Designing a minibinder against a YbaB/EbfC protein

How can a small protein hold on to a surface that is part polar and part oily? This site, on a YbaB/EbfC DNA-binding family protein from Mycolicibacterium thermoresistibile, poses that problem. It combines a strand edge, whose backbone can accept and donate hydrogen bonds, with nonpolar helical surface and nearby acidic side chains. Every structure and every effect on binding described here is computed, not measured.

Target sequence: MTADRPVSGLPHLLGEARRFDAAMARARARLTILDDALDELGAVRGRAASPCGHAAAEVDHTGCLIGLTLTPAAARLDPGRVGDLIVETSTAAVQDLHRRRCRSVRELIAQLGVN

Starting sequence of the 90-residue binder: MSKVKKYLKKVVKKAIKEIKDPEVKKELKSVAKEVLSEKYSKEEKKKIISEAFSFFQKKGVPKKLYPRIFILYAYKNPDDEPITFRFPKV

Predicted complex (target, then binder):
């Protein structure tokens, strides 16, 4: 024999308040994840070194060159060849930036629980 | 005038011919003069070149032209170690 007690208005209202608070906590947690991801995306850098070892490049999150390393031996190469090397190495750094940005976005999606 | 100095002038002259923006031409000439000068230390020259590269990037100068200034620096300051140029923002 089972006897059900009627649900009073106060416990029902408190239950609804707890569900609202939980939903707000989840929303705040997702906003924190997004804020952290925006900071990470702004801090992403791309880096590459030439296969010959004479040049290295670093680009910021917008793809602008922020660092260029050249060996003294590079100065003894034909100026046209050094120019090509800088372009190739900078391009590779941008490709590295792109790969790192894609990884960061995938990680964000996973953190938010989206498949 | 030494053969090295004549060669360096030709390298800069070739870059100047490829540049159409008068402001960029003026900056390249100024930086080349400063890099060849005995007036500045190695560290000052690195800063001058770094600021010039940042300016050239802002103006859309092709990166293939950047070596001309680096070559001037390397002939005046023959070091065996890699040199990193950091581009100041804006």
């Amino acid at each position: 024999m089972t006897a059900d007690r009627p649900v009073s208005g106060l416990p029902h209202l408190l239950g609804e308040a707890r569900r609202f608070d939980a939903a707000m906590a989840r929303a705040r947690a997702r906003l924190t994840i997004l804020d952290d991801a925006l900071d990470e995306l702004g801090a992403v850098r791309g880096r590459a070194a030439s296969p010959c070892g004479h040049a290295a490049a670093e680009v910021d999150h917008t793809g602008c060159l922020i660092g260029l390393t050249l060996t003294p031996a590079a100065a003894r190469l034909d100026p046209g060849r050094v120019g090509d090397l800088i372009v190739e190495t900078s391009t590779a750094a941008v490709q590295d930036l792109h790969r790192r940005r894609c990884r960061s976005v995938r990680e964000l999606i996973a953190q938010l629980g989206v498949n | 005038m030494s053969k090295v100095k004549k060669y360096l002038k030709k390298v800069v002259k070739k870059a100047i011919k490829e540049i159409k923006d008068p402001e960029v031409k003026k900056e390249l000439k100024s930086v080349a003069k400063e890099v060849l000068s005995e007036k500045y230390s190695k560290e000052e020259k690195k800063k001058i070149i770094s600021e010039a590269f940042s300016f050239f990037q802002k103006k859309g100068v092709p990166k293939k032209l950047y070596p001309r200034i680096f070559i001037l620096y390397a002939y005046k300051n023959p070091d065996d170690e890699p040199i990193t140029f950091r581009f100041p923002k804006v």

Each mutant is made from the working design, meaning the best so far, and compared with it. Replacements are dropped unless we say they are kept.

The binder's Phe85 lies in its strand and pairs, backbone to backbone, with the target's Leu68. Does F85W weaken predicted binding? Result: Yes, it is weaker. The mutant has no reliable docked position, perhaps because the larger indole ring crowds the paired strands.

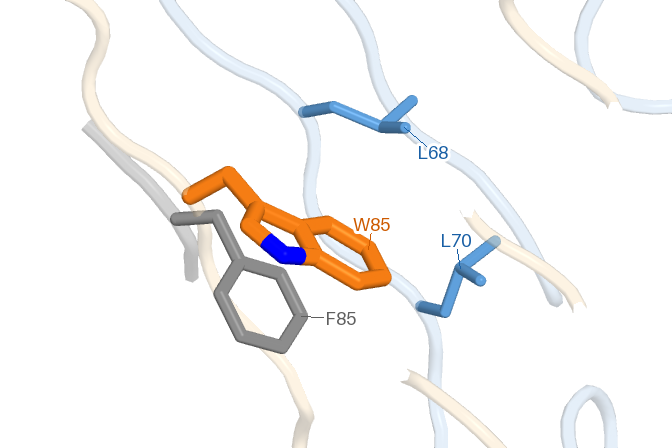
F85W near the target's Leu68 and Leu70, with the old side chain gray, the new one orange and target residues blue. Dashes in these pictures mark polar contacts in a single prediction; the description keeps to bonds found in a majority of the models.

Pro67, in the binder's fourth helix, rests on the target's Val82, Gly83 and Ile86. Would the P67N mutant be preferred over the working design? Result: No, the working design is predicted to bind better. The mutant's placement is uncertain. In this sequence, a polar amide may not make up for the lost nonpolar contact.

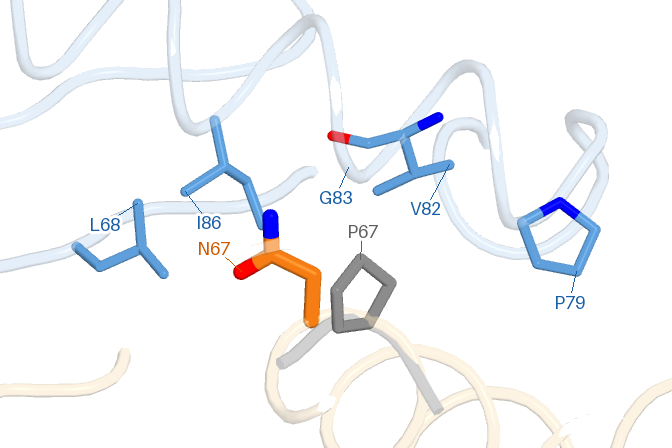
P67N laid onto the earlier pose, by the target's Val82, Gly83 and Ile86.

Further along that helix, the binder's Ile71 touches the target's Pro79. Is the binder improved by I71V? Result: It appears not; predicted binding worsens. No dependable complex emerges. Valine is one carbon smaller and may fall short of the proline ring.

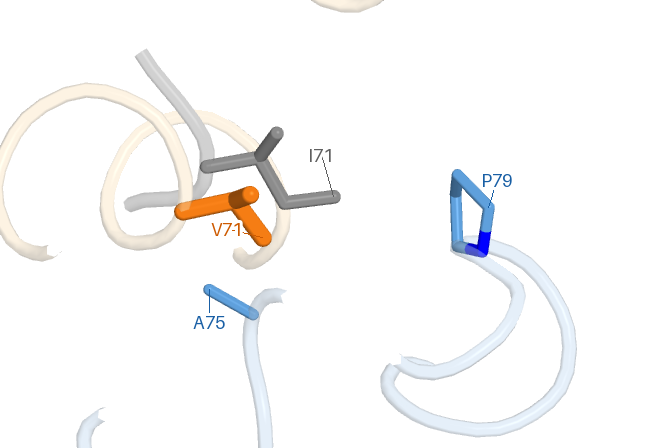
I71V laid onto the earlier pose, near the target's Ala75 and Pro79.

The binder's Phe87 lies against the target's Leu65, Ile66 and Leu68, and shares a backbone hydrogen bond with Ile66. Is F87L likely to strengthen binding? Result: No, it is predicted to weaken it greatly. The docking becomes uncertain. Leucine is also oily, so the breadth or flatness of the ring probably matters.

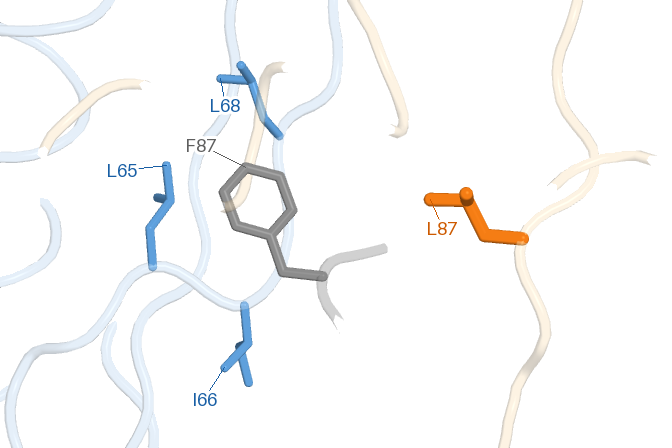
F87L laid onto the earlier pose, with the target's Leu65, Ile66 and Leu68.

Just before the binder's strand, Pro82 sits against the target's Thr71. Might P82T be expected to bind more poorly? Result: Yes, poorer binding is expected. The mutant finds no settled position. Proline restricts the backbone and may hold the loop ready for strand pairing.

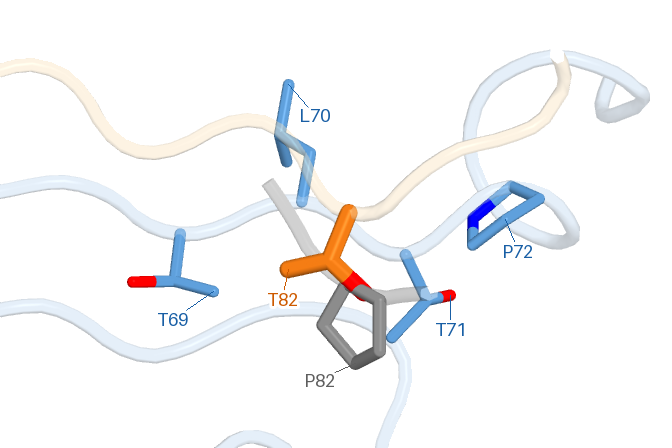
P82T near the target's Thr71 and Pro72.

In the binder's fourth helix, Lys63 touches the target's Leu65 and Ser90, while Pro67 covers Val82, Gly83 and Ile86. Does K63L/P67N weaken predicted binding? Result: No, it strengthens it, and both replacements are kept. Leu63 meets the target's Ile86 and Val87. Asn67 lies against Gly83 and Ile86 and hydrogen-bonds to the Gly83 backbone.

Other contacts shift too: the binder's Tyr7 and Leu8 reach the target's Pro79 and its Phe53 reaches Leu65, while Lys64 and Phe70 lose contacts. Since P67N alone fared worse, leucine may seat the helix where asparagine becomes useful.

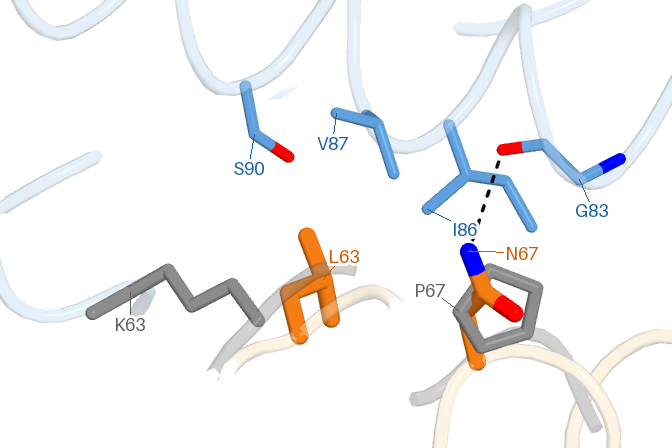
K63L/P67N with the old binder laid onto the new pose, by the target's Gly83, Ile86, Val87 and Ser90.

Val11, in the binder's first helix, has no lasting contact with the target. Would V11K be preferred? Result: No; neither is predicted to bind better. The lysine also stays clear of the target. The binder's Phe53 slips off Leu65 and its Asn67 off Ile86, at no evident cost.

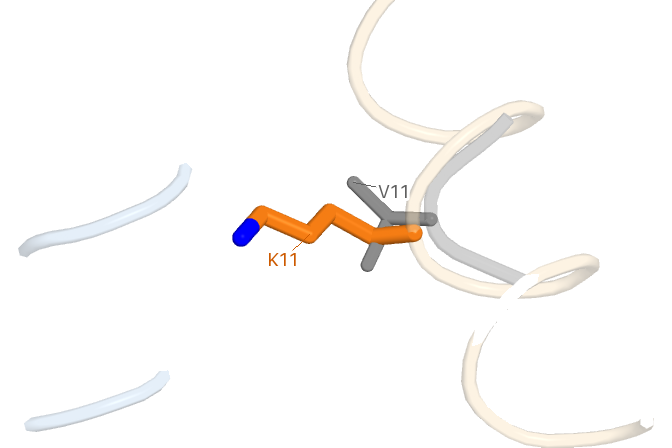
V11K, with no target residue close enough to draw.

The binder's loop residue Glu81 grazes the target's Pro72, and its strand residue Arg86 forms a salt bridge with Glu58 and lies over Gly67. Is the binder improved by E81S/R86Q? Result: It appears not; modelled binding worsens. The complex is poorly defined. Losing the charge pair is a plausible cause, though the two replacements cannot be separated.

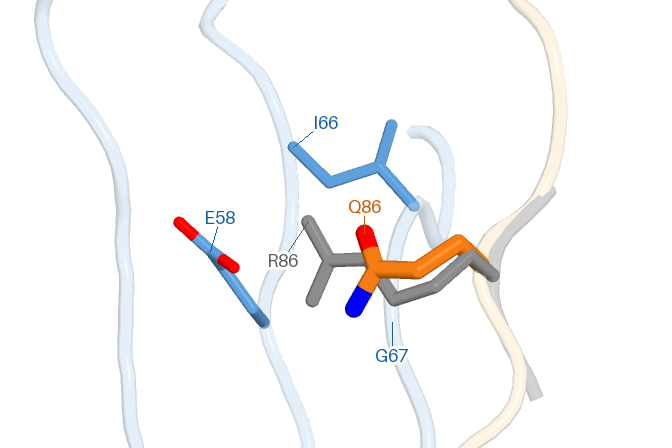
R86Q near the target's Glu58, Ile66 and Gly67.

Gln57, in the binder's third helix, touches the target's Cys64 and hydrogen-bonds to the Leu65 backbone, while the binder's Arg86 pairs with Glu58. Is Q57I/R86A likely to strengthen binding? Result: No, the prediction is that it weakens it. No trustworthy arrangement is found. Neither new side chain can make the old polar bond, and either loss could be responsible.

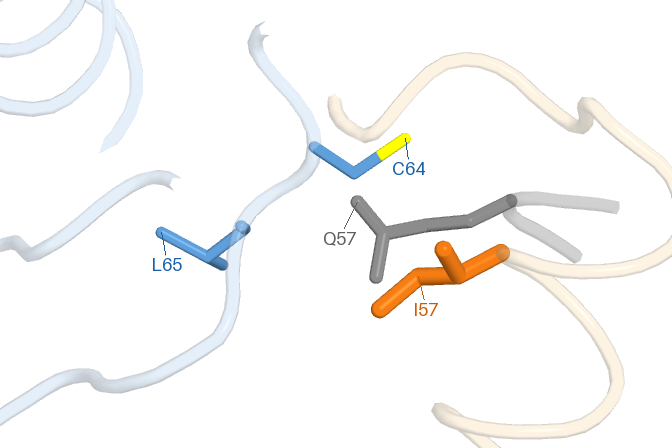
Q57I beside the target's Cys64 and Leu65.

Tyr75, in the binder's fourth helix, only brushes the target's Ala75. Might Y75F be expected to bind more poorly? Result: Yes, poorer binding is expected. Phenylalanine settles against Ala75, while the binder's Gln57 leaves Cys64. These contacts do not clearly explain why removing a hydroxyl hurts.

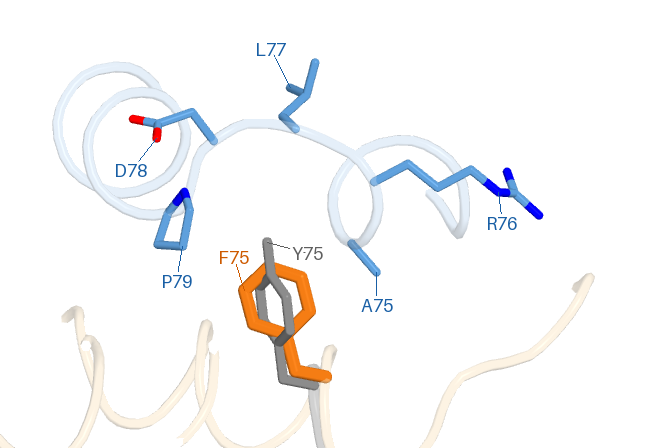
Y75F near the target's Ala75, Arg76 and Pro79.

The binder's Tyr7 rests on the target's Pro79, and its Phe85 pairs with the Leu68 backbone. Does Y7M/F85Y weaken predicted binding? Result: Yes, by a wide margin. The binder can no longer be placed with confidence. Methionine removes a ring from beside the proline and tyrosine adds a hydroxyl near a leucine; either might be costly.

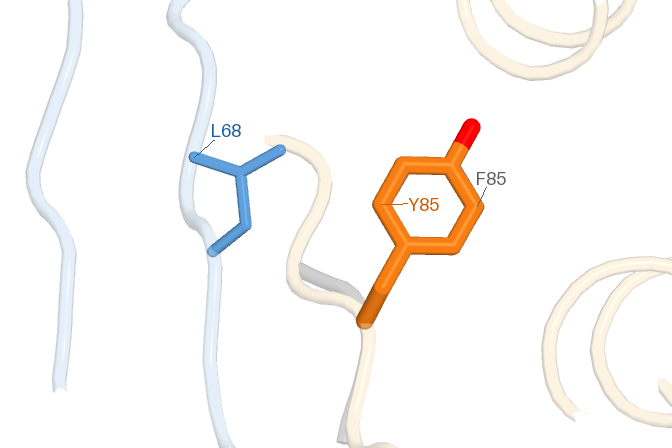
F85Y beside the target's Leu68.

Lys89, in the binder's tail, sits near a like charge, the target's Arg45. Would K89A be preferred? Result: No; predicted binding is about equal. Alanine just skims the target's Arg45, Asp60 and Ile66. The binder's Val90 gains a backbone hydrogen bond to Asp60 and touches Cys64, but its Phe87 leaves Leu68, so gains and losses may cancel.

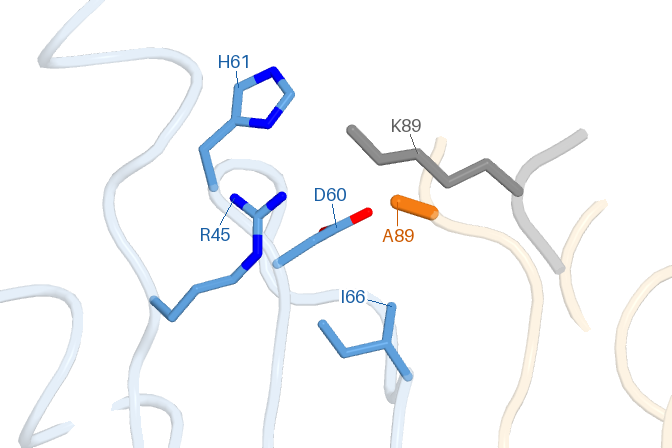
K89A near the target's Arg45, Asp60 and Ile66.

Val12, in the binder's first helix, makes no steady contact with the target. Is the binder improved by V12I? Result: It appears so in the prediction, and V12I is kept. Isoleucine makes no steady contact either, but the binder's Tyr7 now reaches the target's Gly80, while Gln57 leaves Cys64. The benefit is presumably indirect, perhaps through packing within the binder.

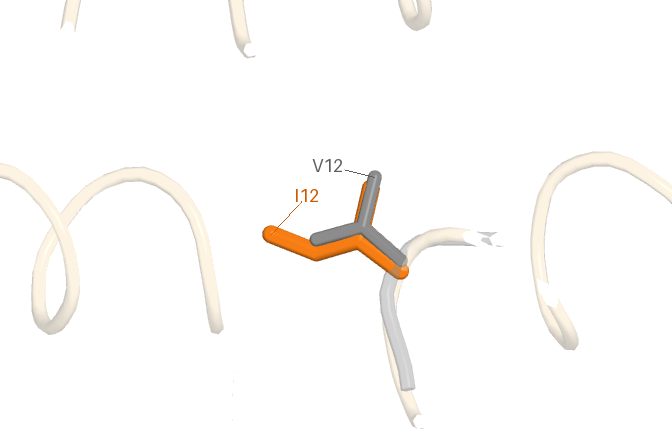
V12I, with no target residue near enough to show.

Thr84, in the binder's strand, hydrogen-bonds to the target's Thr69. Is T84Y likely to strengthen binding? Result: No, much weaker binding is predicted. Tyrosine leans on Thr69 without the hydrogen bond, and the binder's Arg86 lifts off Gly67. Its Gln57 and Phe85 gain contacts, to no avail. Threonine probably suits this spot because its short side chain holds a hydroxyl within reach of its partner.

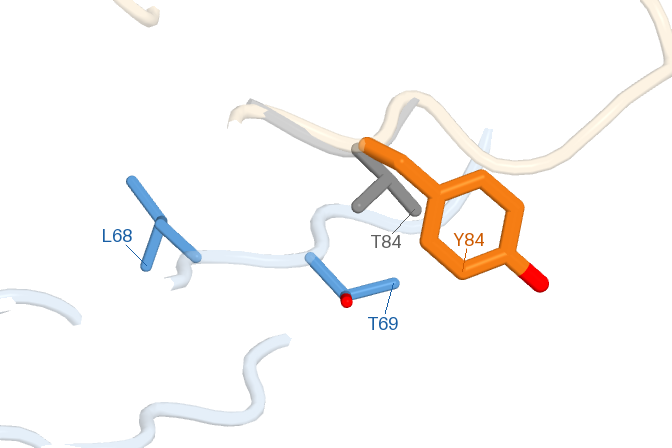
T84Y beside the target's Leu68 and Thr69.

Glu34, in the binder's second helix, has no regular partner on the target. Might E34K be expected to bind more poorly? Result: No; modelled binding is similar. Lysine finds no partner either, which probably explains why reversing the charge matters so little.

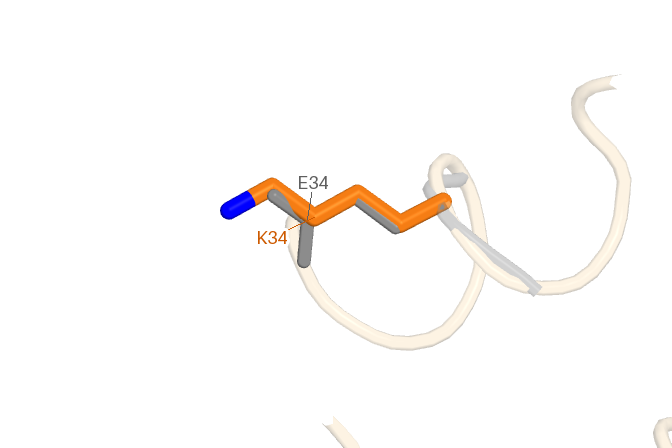
E34K, with no target residue in drawing range.

The binder's Asn67 lies on the target's Gly83 and hydrogen-bonds to its backbone. Does N67P, which restores the starting residue, weaken predicted binding? Result: Yes, severely. Proline touches the target's Ile86 but cannot donate the hydrogen bond. The binder's Leu8, Leu63 and Pro82 also lose their respective contacts with Pro79, Ile86 and Pro72. Asparagine thus helps in this sequence although it hurt in the starting one, which suggests that it depends on Leu63.

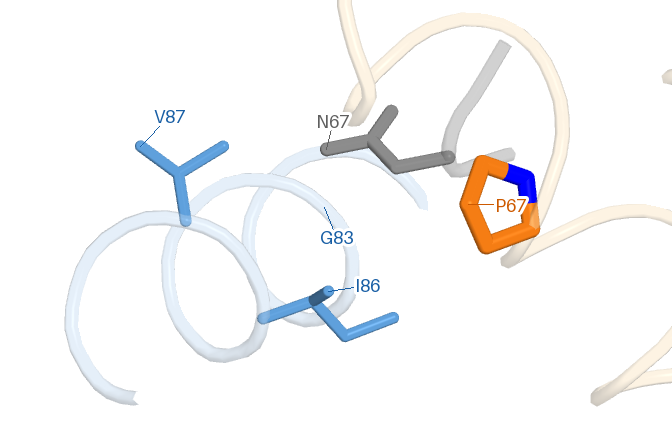
N67P by the target's Gly83, Ile86 and Val87.

The binder's loop residue Asp79 is at the fringe of the target's Pro72, and its Arg86 holds Glu58 and covers Gly67. Would D79W/R86M be preferred? Result: No, the working design is predicted to bind better. Tryptophan spreads over the target's Leu70, Thr71, Pro72 and Ala75, hydrogen-bonding to the backbone of Leu70 and Thr71, and the binder's Phe70, Ala74 and Ile83 gain contacts too. Methionine only grazes Ile66 and Gly67. The lost salt bridge may outweigh all that new surface, although neither replacement is tried alone.

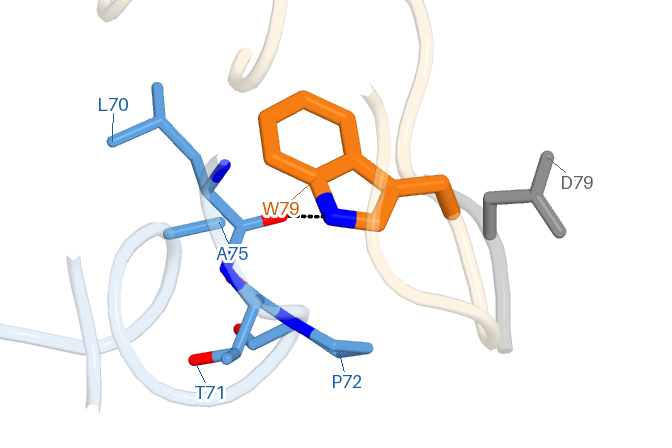
D79W with the target's Leu70, Thr71, Pro72 and Ala75.

The binder's Phe87 now spans the target's Leu65, Ile66, Gly67 and Leu68, still paired with the Ile66 backbone. Is the binder improved by F87E? Result: It appears not; predicted binding worsens sharply. No convincing complex remains. As with leucine, the broad ring is gone, and a charge on this oily patch is probably a further burden.

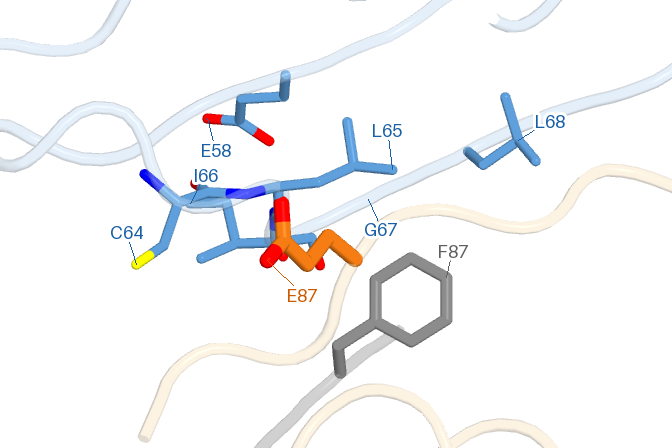
F87E laid onto the earlier pose, near the target's Leu65, Ile66, Gly67 and Leu68.

Phe53, in the binder's third helix, has no persistent target contact in the working design. Is F53I likely to strengthen binding? Result: Yes, stronger binding is predicted, and F53I is kept. Isoleucine makes no steady contact itself, but Gln57, a turn away, regains the target's Cys64. The smaller side chain may let this helix settle, though the contacts say little about why.

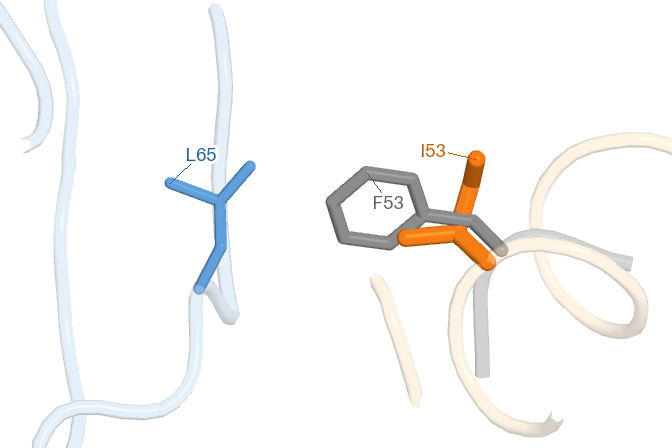
F53I near the target's Leu65.

The best design overall carries V12I/F53I/K63L/P67N. Its interface is modelled with confidence, and it is predicted to bind far better than the starting design.

Final sequence: MSKVKKYLKKVIKKAIKEIKDPEVKKELKSVAKEVLSEKYSKEEKKKIISEAISFFQKKGVPLKLYNRIFILYAYKNPDDEPITFRFPKV

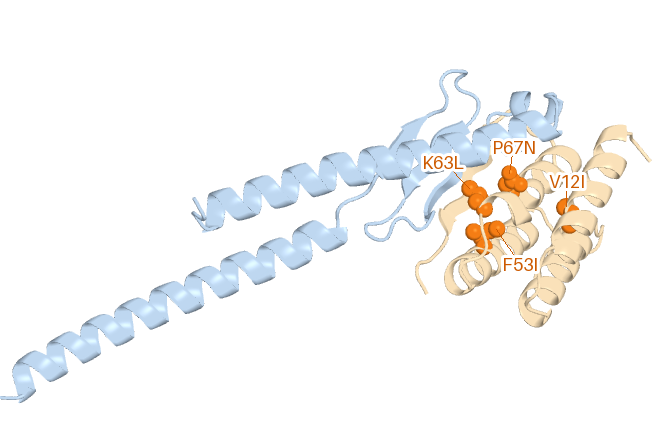
The final complex, with the target pale blue, the binder pale orange and the side chains that differ from the start as orange spheres.

What, then, does this target want? The predictions favor a binder strand whose residues 83, 85 and 87 pair with the backbone of the target's Leu70, Leu68 and Ile66. Along that strand they favor phenylalanine at 85 and 87, threonine at 84 for the target's Thr69, and proline just before it at 82. Arginine at 86, facing Glu58, also looks worth keeping, as does glutamine at 57 for the Leu65 backbone, although both are only replaced alongside other residues.

Against the target's helix, the predictions favor Leu63 on Ile86 and Val87 together with Asn67 bonded to Gly83. The binder's Ile71, Tyr7 and Leu8 gather on Pro79, and tyrosine is preferred to phenylalanine at 75. Isoleucines at 12 and 53 seem to help from behind the interface, while the replacements at 11, 34 and 89 make little difference.

The changes to avoid, on these predictions, are a smaller or charged residue at binder position 87, a bulky ring at 84, tryptophan at 85, valine at 71, and proline at 67 once Leu63 is present. Added contact surface does not appear to be a safe trade for a well-placed hydrogen bond or salt bridge.